# Shaping a nanobody interface with an AraC/XylS-type helix-turn-helix protein

The target was an HTH araC/xylS-type domain-containing protein from Bacteroidota, possibly a single domain of it: MTTIFFTLIRQHFKEQHNVQFYADKLFISRKYLTKVINKTMYKSPRDIIHQVLVVEARMLLRNSNSNVNEVASQLKFSDQASFIKFLKKHVGKSPLEYKGSDLY

The starting binder was a nanobody (VHH) of 113 residues: EVQLVESGGGVVQPGGSLRLSCVASRIISSSENMAWYRQTPGNQRDWLATILFGNITFYADSVKGRFTVSRDNAKNTVYLQMNSLRPEDTALYYCRDLRYGYWGQGTLVTVSS

Predicted structure:
Amino acid sequence: MTTIFFTLIRQHFKEQHNVQFYADKLFISRKYLTKVINKTMYKSPRDIIHQVLVVEARMLLRNSNSNVNEVASQLKFSDQASFIKFLKKHVGKSPLEYKGSDLY
Amino acid sequence: EVQLVESGGGVVQPGGSLRLSCVASRIISSSENMAWYRQTPGNQRDWLATILFGNITFYADSVKGRFTVSRDNAKNTVYLQMNSLRPEDTALYYCRDLRYGYWGQGTLVTVSS
């Protein structure tokens, strides 16, 4: 179960941020997926997907000539404001602040 | 198929550091998604840390801030850097391949004065 979940994340995370998409692909409920991942890693499926997005966002901000709006578009955020809100929620920084940080 | 070999265990004093290594006998895809566990006698293996896609890390609360998982893709090796070790960290430490579910043989860490 968890192995296939990670494979699906790698294939779809840029376009599919919602846990429901992954639960549907696995032919299980969202509650059951959450139970399995919590038991395995003490994390929610949402936490895993969001951390993968956070790391990719930093890579795009640092390693491309893309501006914040272009990175938001590449990661399928509805607009730049949504992307900024996402990063502030998850790393406490704006996209430009996160680009310049030394976070691992 | 895939054989995982842990190394780097030993005896250290409280507050000390160790770096564990996990080497896969087969190269390629399985080494991107790896996890570390530990086990004390009579207990189930307890999850410590996971590295996904070679670079995205997650930690159990009990080790967050003290342990760091990392990967060297060129050497097909995953590491667990353990700092600020405590007597309760004494255990047999295992790596696990998360694609195929293989386990290593384990490496013993003893933290004692």

Residues are numbered sequentially along each chain, without an antibody numbering scheme. Every structure was a prediction, and every statement about binding was inferred from those models rather than measured.

The site was largely helical. Target residues F6, I9, I48, V52 and V55 offered hydrophobic surface alongside the polar T3, R10 and Q51, while a loop contributed M41, Y42 and K43.

The nanobody met this site with all three complementarity-determining regions (CDRs) and part of its framework. CDR2 laid T50, L52, F53, I56 and F58 against the target, and the backbone of its Y59 hydrogen-bonded to target K43. In CDR1, E32 formed a salt bridge with target R10, and in CDR3, L98 and R99 met target T3. Framework residues D46 and W47 engaged the target's loop.

Each candidate was made from, and compared with, the best design so far, called the parent sequence.

## CDR2 and CDR1 at the hydrophobic surface

The first candidate carried L52Y, which replaced a CDR2 leucine that rested against target F6. The substitution was predicted to be severely damaging. The nanobody could no longer be placed reliably on the target, so no new contacts could be read. A rigid ring with a polar hydroxyl may have fitted poorly in the space that leucine had filled.

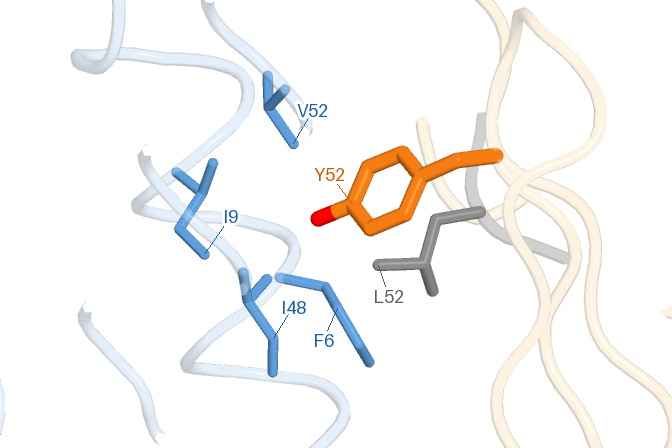
Binder substitution L52Y, with the old side chain in gray, the new one in orange, and target F6, I9, I48 and V52 in blue. In every panel, a dashed line is a polar contact in that particular model; the text follows the consensus of the predictions, so the two can differ.

L52M exchanged the same leucine, the neighbor of target F6, for a flexible hydrophobic residue of similar size. This too was predicted to be highly damaging, and the model settled on no trustworthy arrangement of the two proteins. Since methionine is also nonpolar, the result suggested that leucine's branched shape mattered as well as its hydrophobicity.

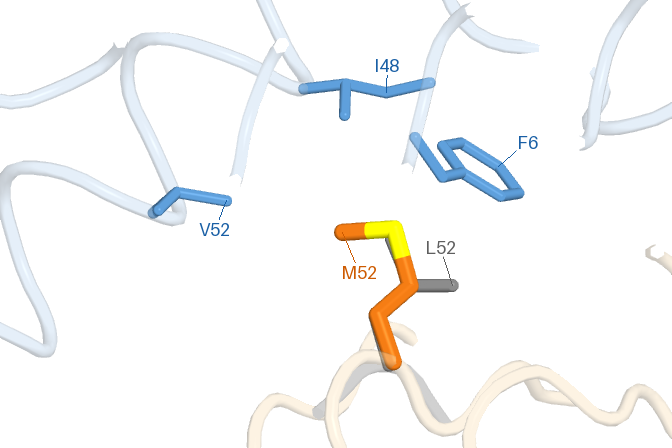
Binder substitution L52M beside target F6, I48 and V52.

N33Y + F58D changed two loops together. In CDR1, N33 only grazed target F6, whereas in CDR2, F58 lay against target M41, I48 and Q51. The pair was predicted to be severely damaging and yielded no dependable complex. Putting a charge where a ring had covered hydrophobic side chains was a plausible cause, but its effect could not be separated from the added bulk at position 33.

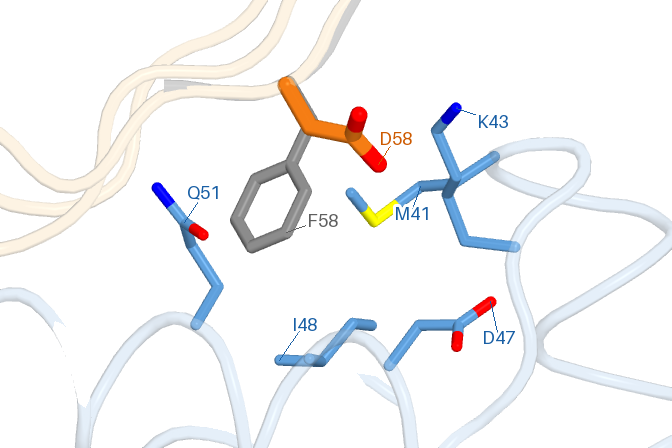
Binder substitution F58D, with the variant laid onto the parent's pose, near target M41, K43, D47, I48 and Q51.

F58Y added just a hydroxyl to the binder ring that touched target M41, I48 and Q51. It was predicted to be strongly damaging, and the binding geometry became uncertain. A hydroxyl needs both room and a hydrogen-bond partner when buried, and this patch may have lacked one or both.

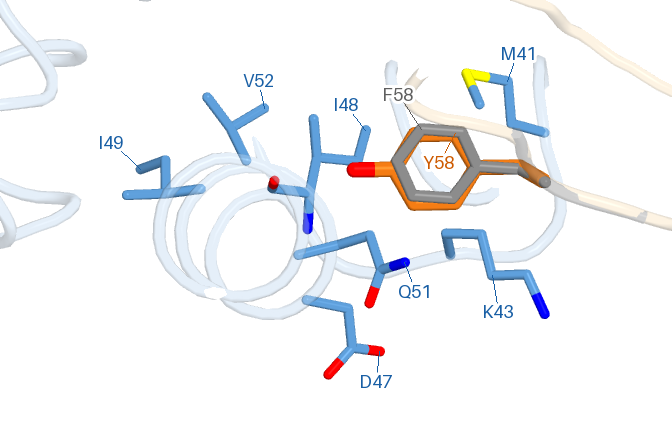
Binder substitution F58Y, superimposed on the parent's pose, with target M41, K43, D47, I48, I49, Q51 and V52.

## CDR3 and CDR2 along the target's N-terminal helix

L98M altered a CDR3 residue whose backbone hydrogen-bonded to target T3. The substitution was predicted to be advantageous, and this candidate became the parent sequence. M98 kept the same bond and showed no new contact, so the contacts did not explain the gain.

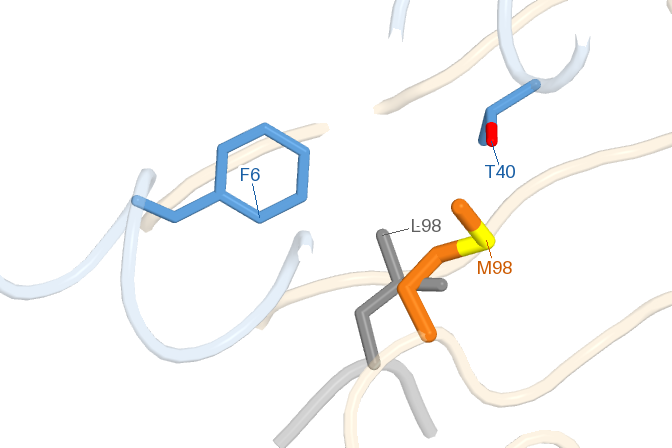
Binder substitution L98M near target F6 and T40.

L52F + F53W enlarged two adjacent CDR2 residues. Binder L52 touched target F6, while F53 reached target F6, R10 and V52. Together the substitutions were predicted to be highly damaging. No reliable placement emerged, perhaps because the larger rings crowded the helical surface, although this candidate alone could not assign the loss to either one.

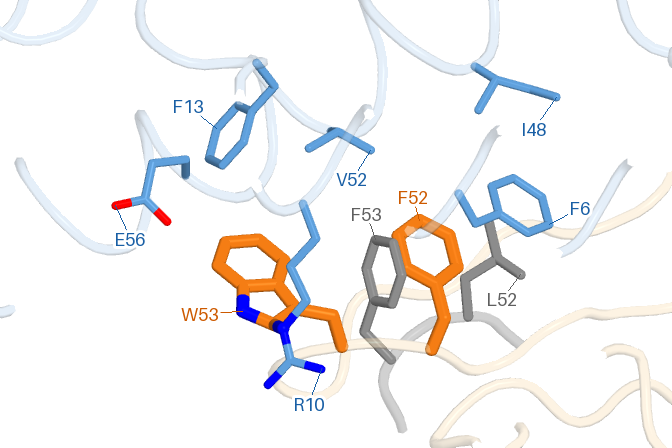
Binder substitutions L52F + F53W among target F6, R10, F13, I48, V52 and E56.

F53P put proline in place of the binder ring that contacted target F6, R10 and V52. The change was predicted to be severely damaging, leaving the nanobody's position unresolved. Proline removes the aromatic surface and also restricts the backbone, and either effect could have disturbed the fit of CDR2.

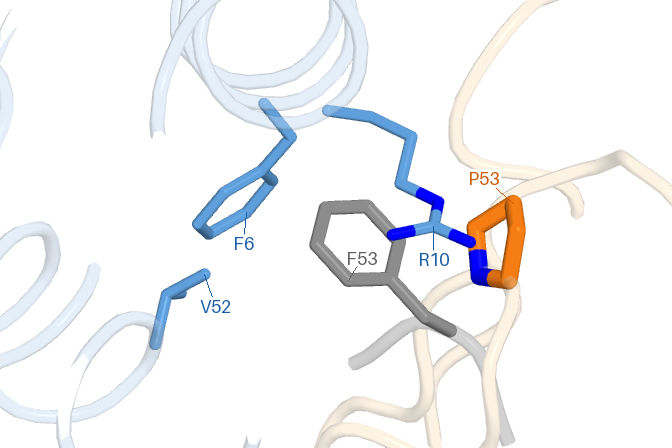
Binder substitution F53P facing target F6, R10 and V52.

R99G removed the side chain of a CDR3 arginine that, in this parent sequence, hydrogen-bonded to target T3 through its backbone. Predicted to be advantageous, it was carried forward alongside L98M. G99 retained the bond, which evidently did not require arginine. Glycine may have let the loop settle more easily, though no new contact accounted for the improvement.

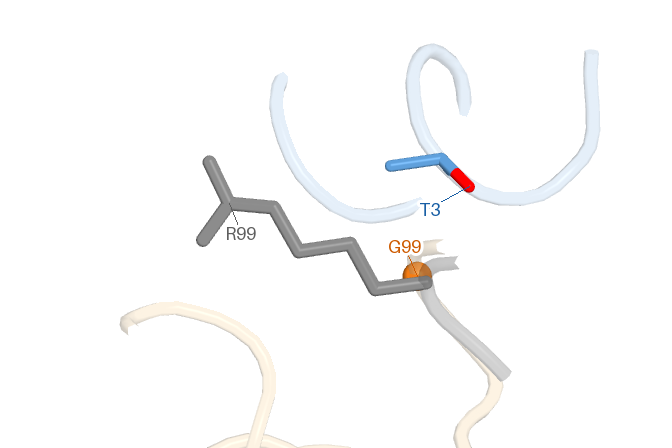
Binder substitution R99G next to target T3.

## CDR2 against the helix bearing target I48 and V52

I56V trimmed one carbon from a CDR2 isoleucine lying against target Q51, V52 and V55. The substitution was predicted to be tolerated, with no clear gain or loss, and the parent sequence was kept. Valine reached the same target residues, although binder F53 lost its contact with target F6. A smaller branched hydrophobic side chain appeared sufficient for this patch.

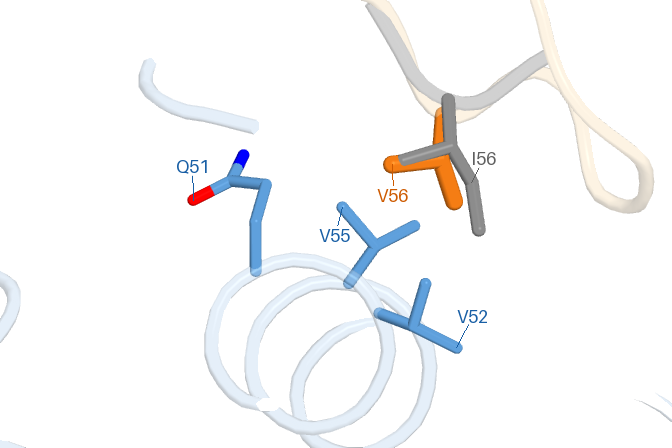
Binder substitution I56V against target Q51, V52 and V55.

I56K placed a long, positively charged side chain where the isoleucine had covered target Q51, V52 and V55. It was predicted to be strongly damaging. The lysine still touched target V52 and V55 and formed a salt bridge with target E56, but it no longer met Q51. Meanwhile, binder F53 exchanged its contact with target F6 for one with target F13. The new ion pair probably could not repay the cost of holding a charge beside hydrophobic surface. Loss of the F6 contact was unlikely to be the whole explanation, because the tolerated valine had lost it too.

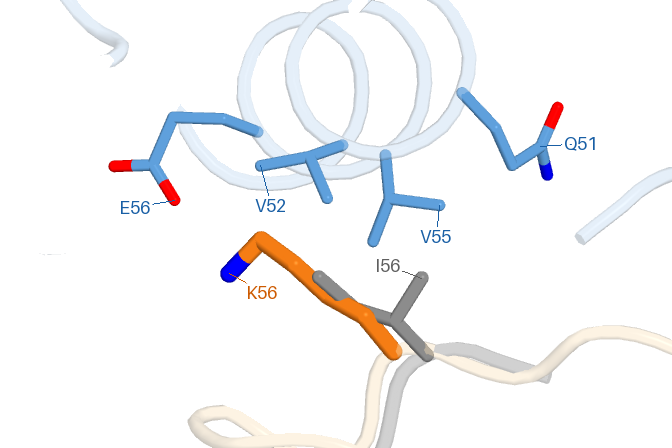
Binder substitution I56K with target Q51, V52, V55 and E56.

F58V replaced the binder ring on target M41, I48 and Q51 with a small hydrophobic side chain. This candidate was predicted to be severely damaging to the interaction. Valine touched target K43 and Q51 but reached neither M41 nor I48, and binder D61 gained a salt bridge with target K43. As with I56K, an added ion pair did not rescue the design. The likely deficit was the hydrophobic surface that valine was too short to cover.

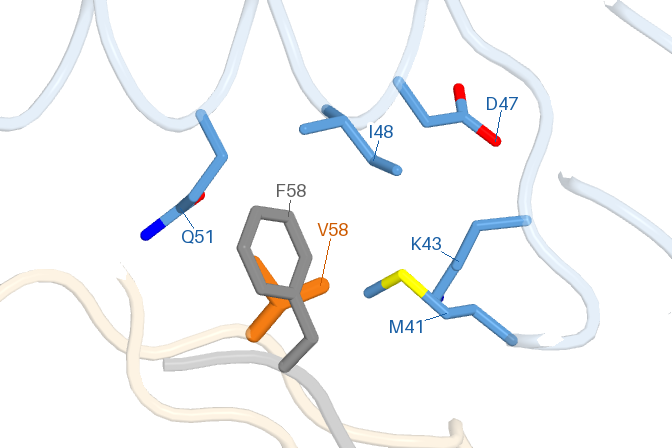
Binder substitution F58V near target M41, K43, D47, I48 and Q51.

## The three loops around target T3 and F6

G99D introduced an acidic side chain at the CDR3 glycine whose backbone bonded to target T3. It was predicted to be tolerated but offered no advantage, so glycine stayed. D99 preserved the hydrogen bond and also rested against T3. That aspartate did about as well as glycine suggested that the earlier gain owed more to removing arginine than to glycine's flexibility.

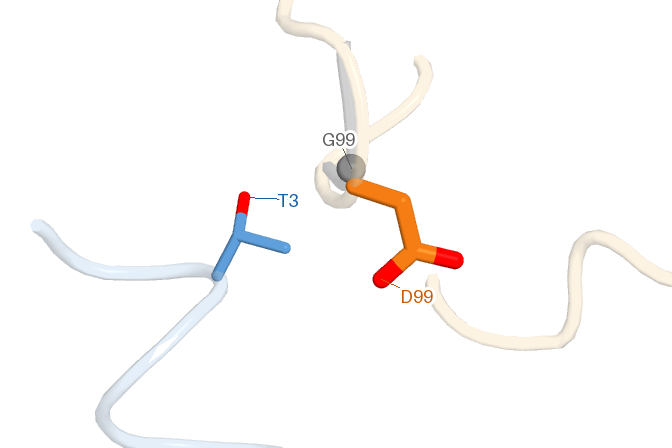
Binder substitution G99D beside target T3.

N33D + F58T changed both the binder asparagine that brushed target F6 and the phenylalanine that covered target M41, I48 and Q51. The combination was predicted to be highly damaging, and no credible binding arrangement was found. Threonine is about the size of valine, so a loss of packing would have been consistent with F58V, but the new charge at position 33 could also have contributed.

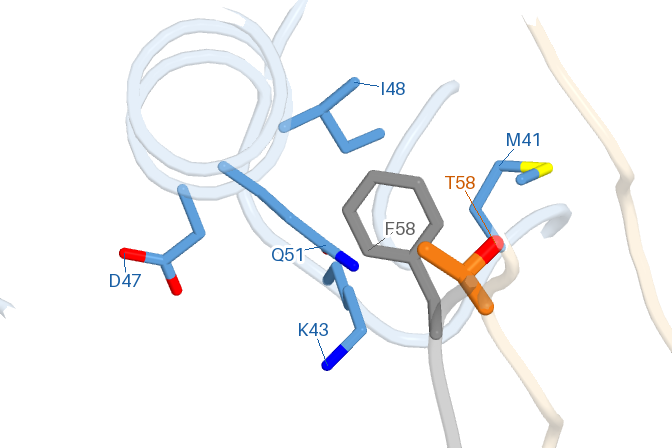
Binder substitution F58T with target M41, K43, D47, I48 and Q51.

L52F, this time alone, replaced the CDR2 leucine that touched target F6. It was predicted to be severely damaging, and the complex was too uncertain to interpret. Tyrosine, methionine and phenylalanine had now all fared alike at this position, which pointed to a space closely matched to leucine's shape.

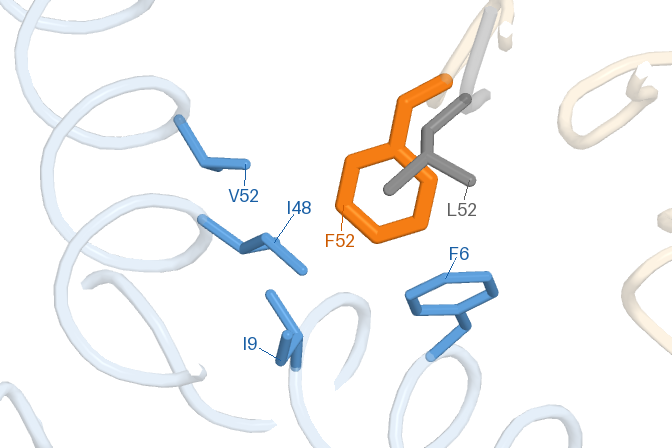
Binder substitution L52F among target F6, I9, I48 and V52.

M98L + G101N restored the original leucine at one CDR3 position and replaced a glycine at another. In the parent sequence, M98 made its backbone hydrogen bond to target T3 and also touched target F6, while G101 had no consistent contact with the target. The pair was predicted to be advantageous, and both substitutions entered the parent sequence.

L98 kept both interactions, N101 formed no lasting contact, and the backbone bond from binder Y59 to target K43 disappeared, so the contacts did not explain the gain. Asparagine might have influenced the conformation of CDR3. However, it was never tried alone, and the earlier comparison of leucine with methionine had been made with R99 present, so neither substitution could be credited.

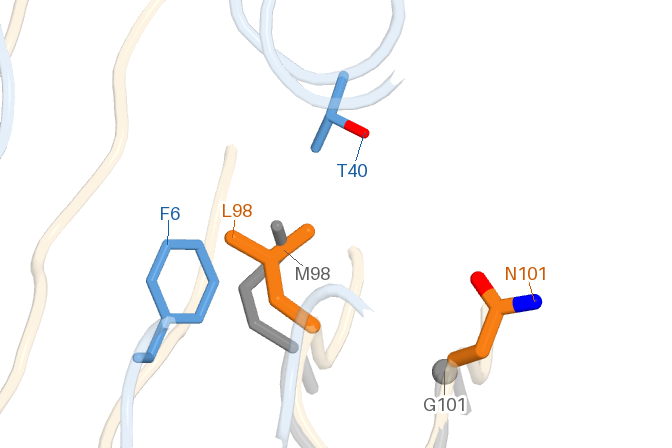
Binder substitutions M98L + G101N, shown with target F6 and T40.

N33D converted the CDR1 asparagine, which by now sat against target F6, into an acid of nearly the same shape. The substitution was predicted to be strongly damaging. D33 made only a glancing contact with F6, and binder F53 lost its contact with that ring. A carboxylate is costly to remove from water, and it probably suited this aromatic neighborhood less well than the neutral amide. The result also cautioned against blaming the outcome of N33D + F58T solely on position 58.

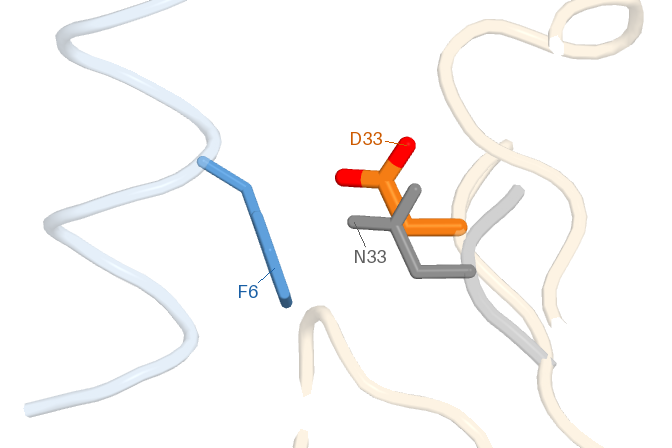
Binder substitution N33D next to target F6.

F53W enlarged the CDR2 ring that lay among target F6, I9, R10 and V52. It was predicted to be highly damaging. Tryptophan touched all the same residues, so the contacts alone gave no reason for the loss. Its larger ring may have fitted them less comfortably. Each half of L52F + F53W had thus been unfavorable on its own, albeit in later parent sequences.

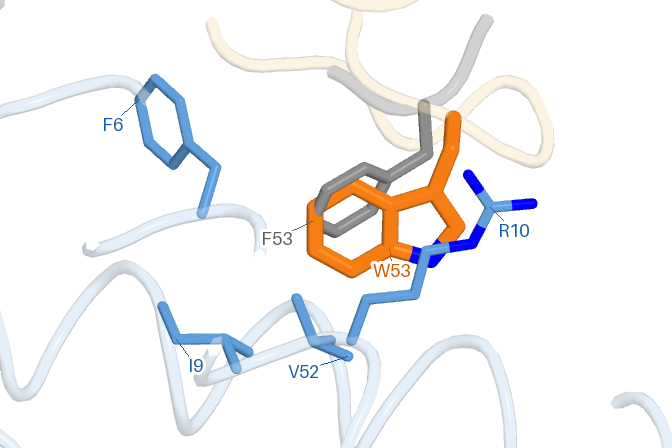
Binder substitution F53W facing target F6, I9, R10 and V52.

L98F put an aromatic ring on the CDR3 residue that touched target F6 and bonded through its backbone to target T3. The change was predicted to be tolerated, with essentially no net effect, and was not retained. F98 kept both interactions and also reached target T40. This position apparently had room that position 52 lacked, although the extra contact brought no predicted benefit.

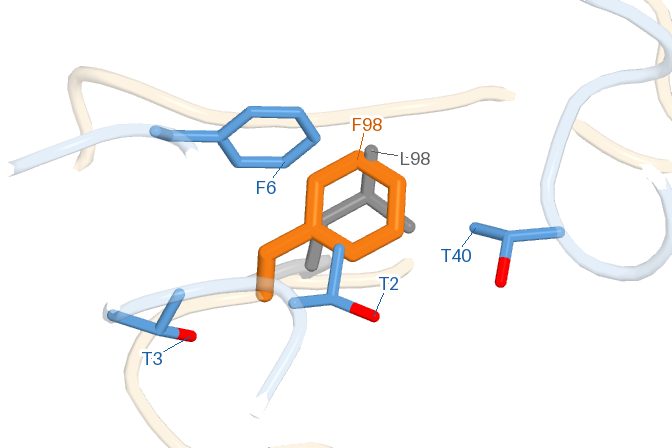
Binder substitution L98F near target T2, T3, F6 and T40.

## The interface as a whole

The best design overall had this sequence: EVQLVESGGGVVQPGGSLRLSCVASRIISSSENMAWYRQTPGNQRDWLATILFGNITFYADSVKGRFTVSRDNAKNTVYLQMNSLRPEDTALYYCRDLGYNYWGQGTLVTVSS

It differed from the start by R99G + G101N, since position 98 had returned to leucine. Taken together, these changes were predicted to be strongly advantageous, and the interface was modelled with confidence. The CDR2 sequence was untouched. Binder N33 and L98 now joined L52 and F53 around target F6, and framework Y37 hydrogen-bonded to the backbone of target T40.

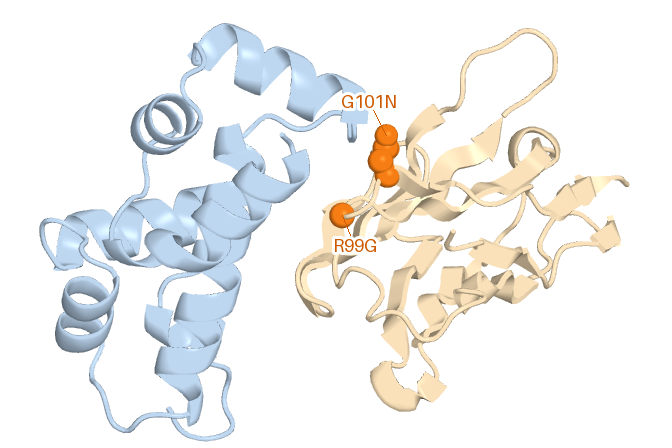
The whole final complex, with the target in pale blue, the binder in pale orange, and side chains that differ from the start as orange spheres.

Against this target, the predictions favored a closely fitted hydrophobic CDR2. That meant leucine at binder position 52 against target F6, phenylalanine at 53 among target F6, I9, R10 and V52, and phenylalanine at 58 over target M41, I48 and Q51. Binder position 56 accepted either isoleucine or valine against target V52 and V55, and neutral asparagine was preferred to aspartate at 33. The salt bridge from binder E32 to target R10 persisted, as did the contacts of binder D46, W47 and T50 with the target's loop, but none was tested by substitution.

CDR3 allowed more variety, probably because it held target T3 through its backbone. Leucine, methionine and phenylalanine were all accommodated at binder position 98. Glycine was favored over arginine at 99, with aspartate comparable to glycine, and asparagine at 101 was supported only together with L98.

The predictions argued against charges at binder positions 33 and 56, and against enlarging, shrinking or reshaping the side chains at 52, 53 and 58, even by normally conservative substitutions. They favored keeping the hydrophobic fit intact over trading any of it for a new salt bridge.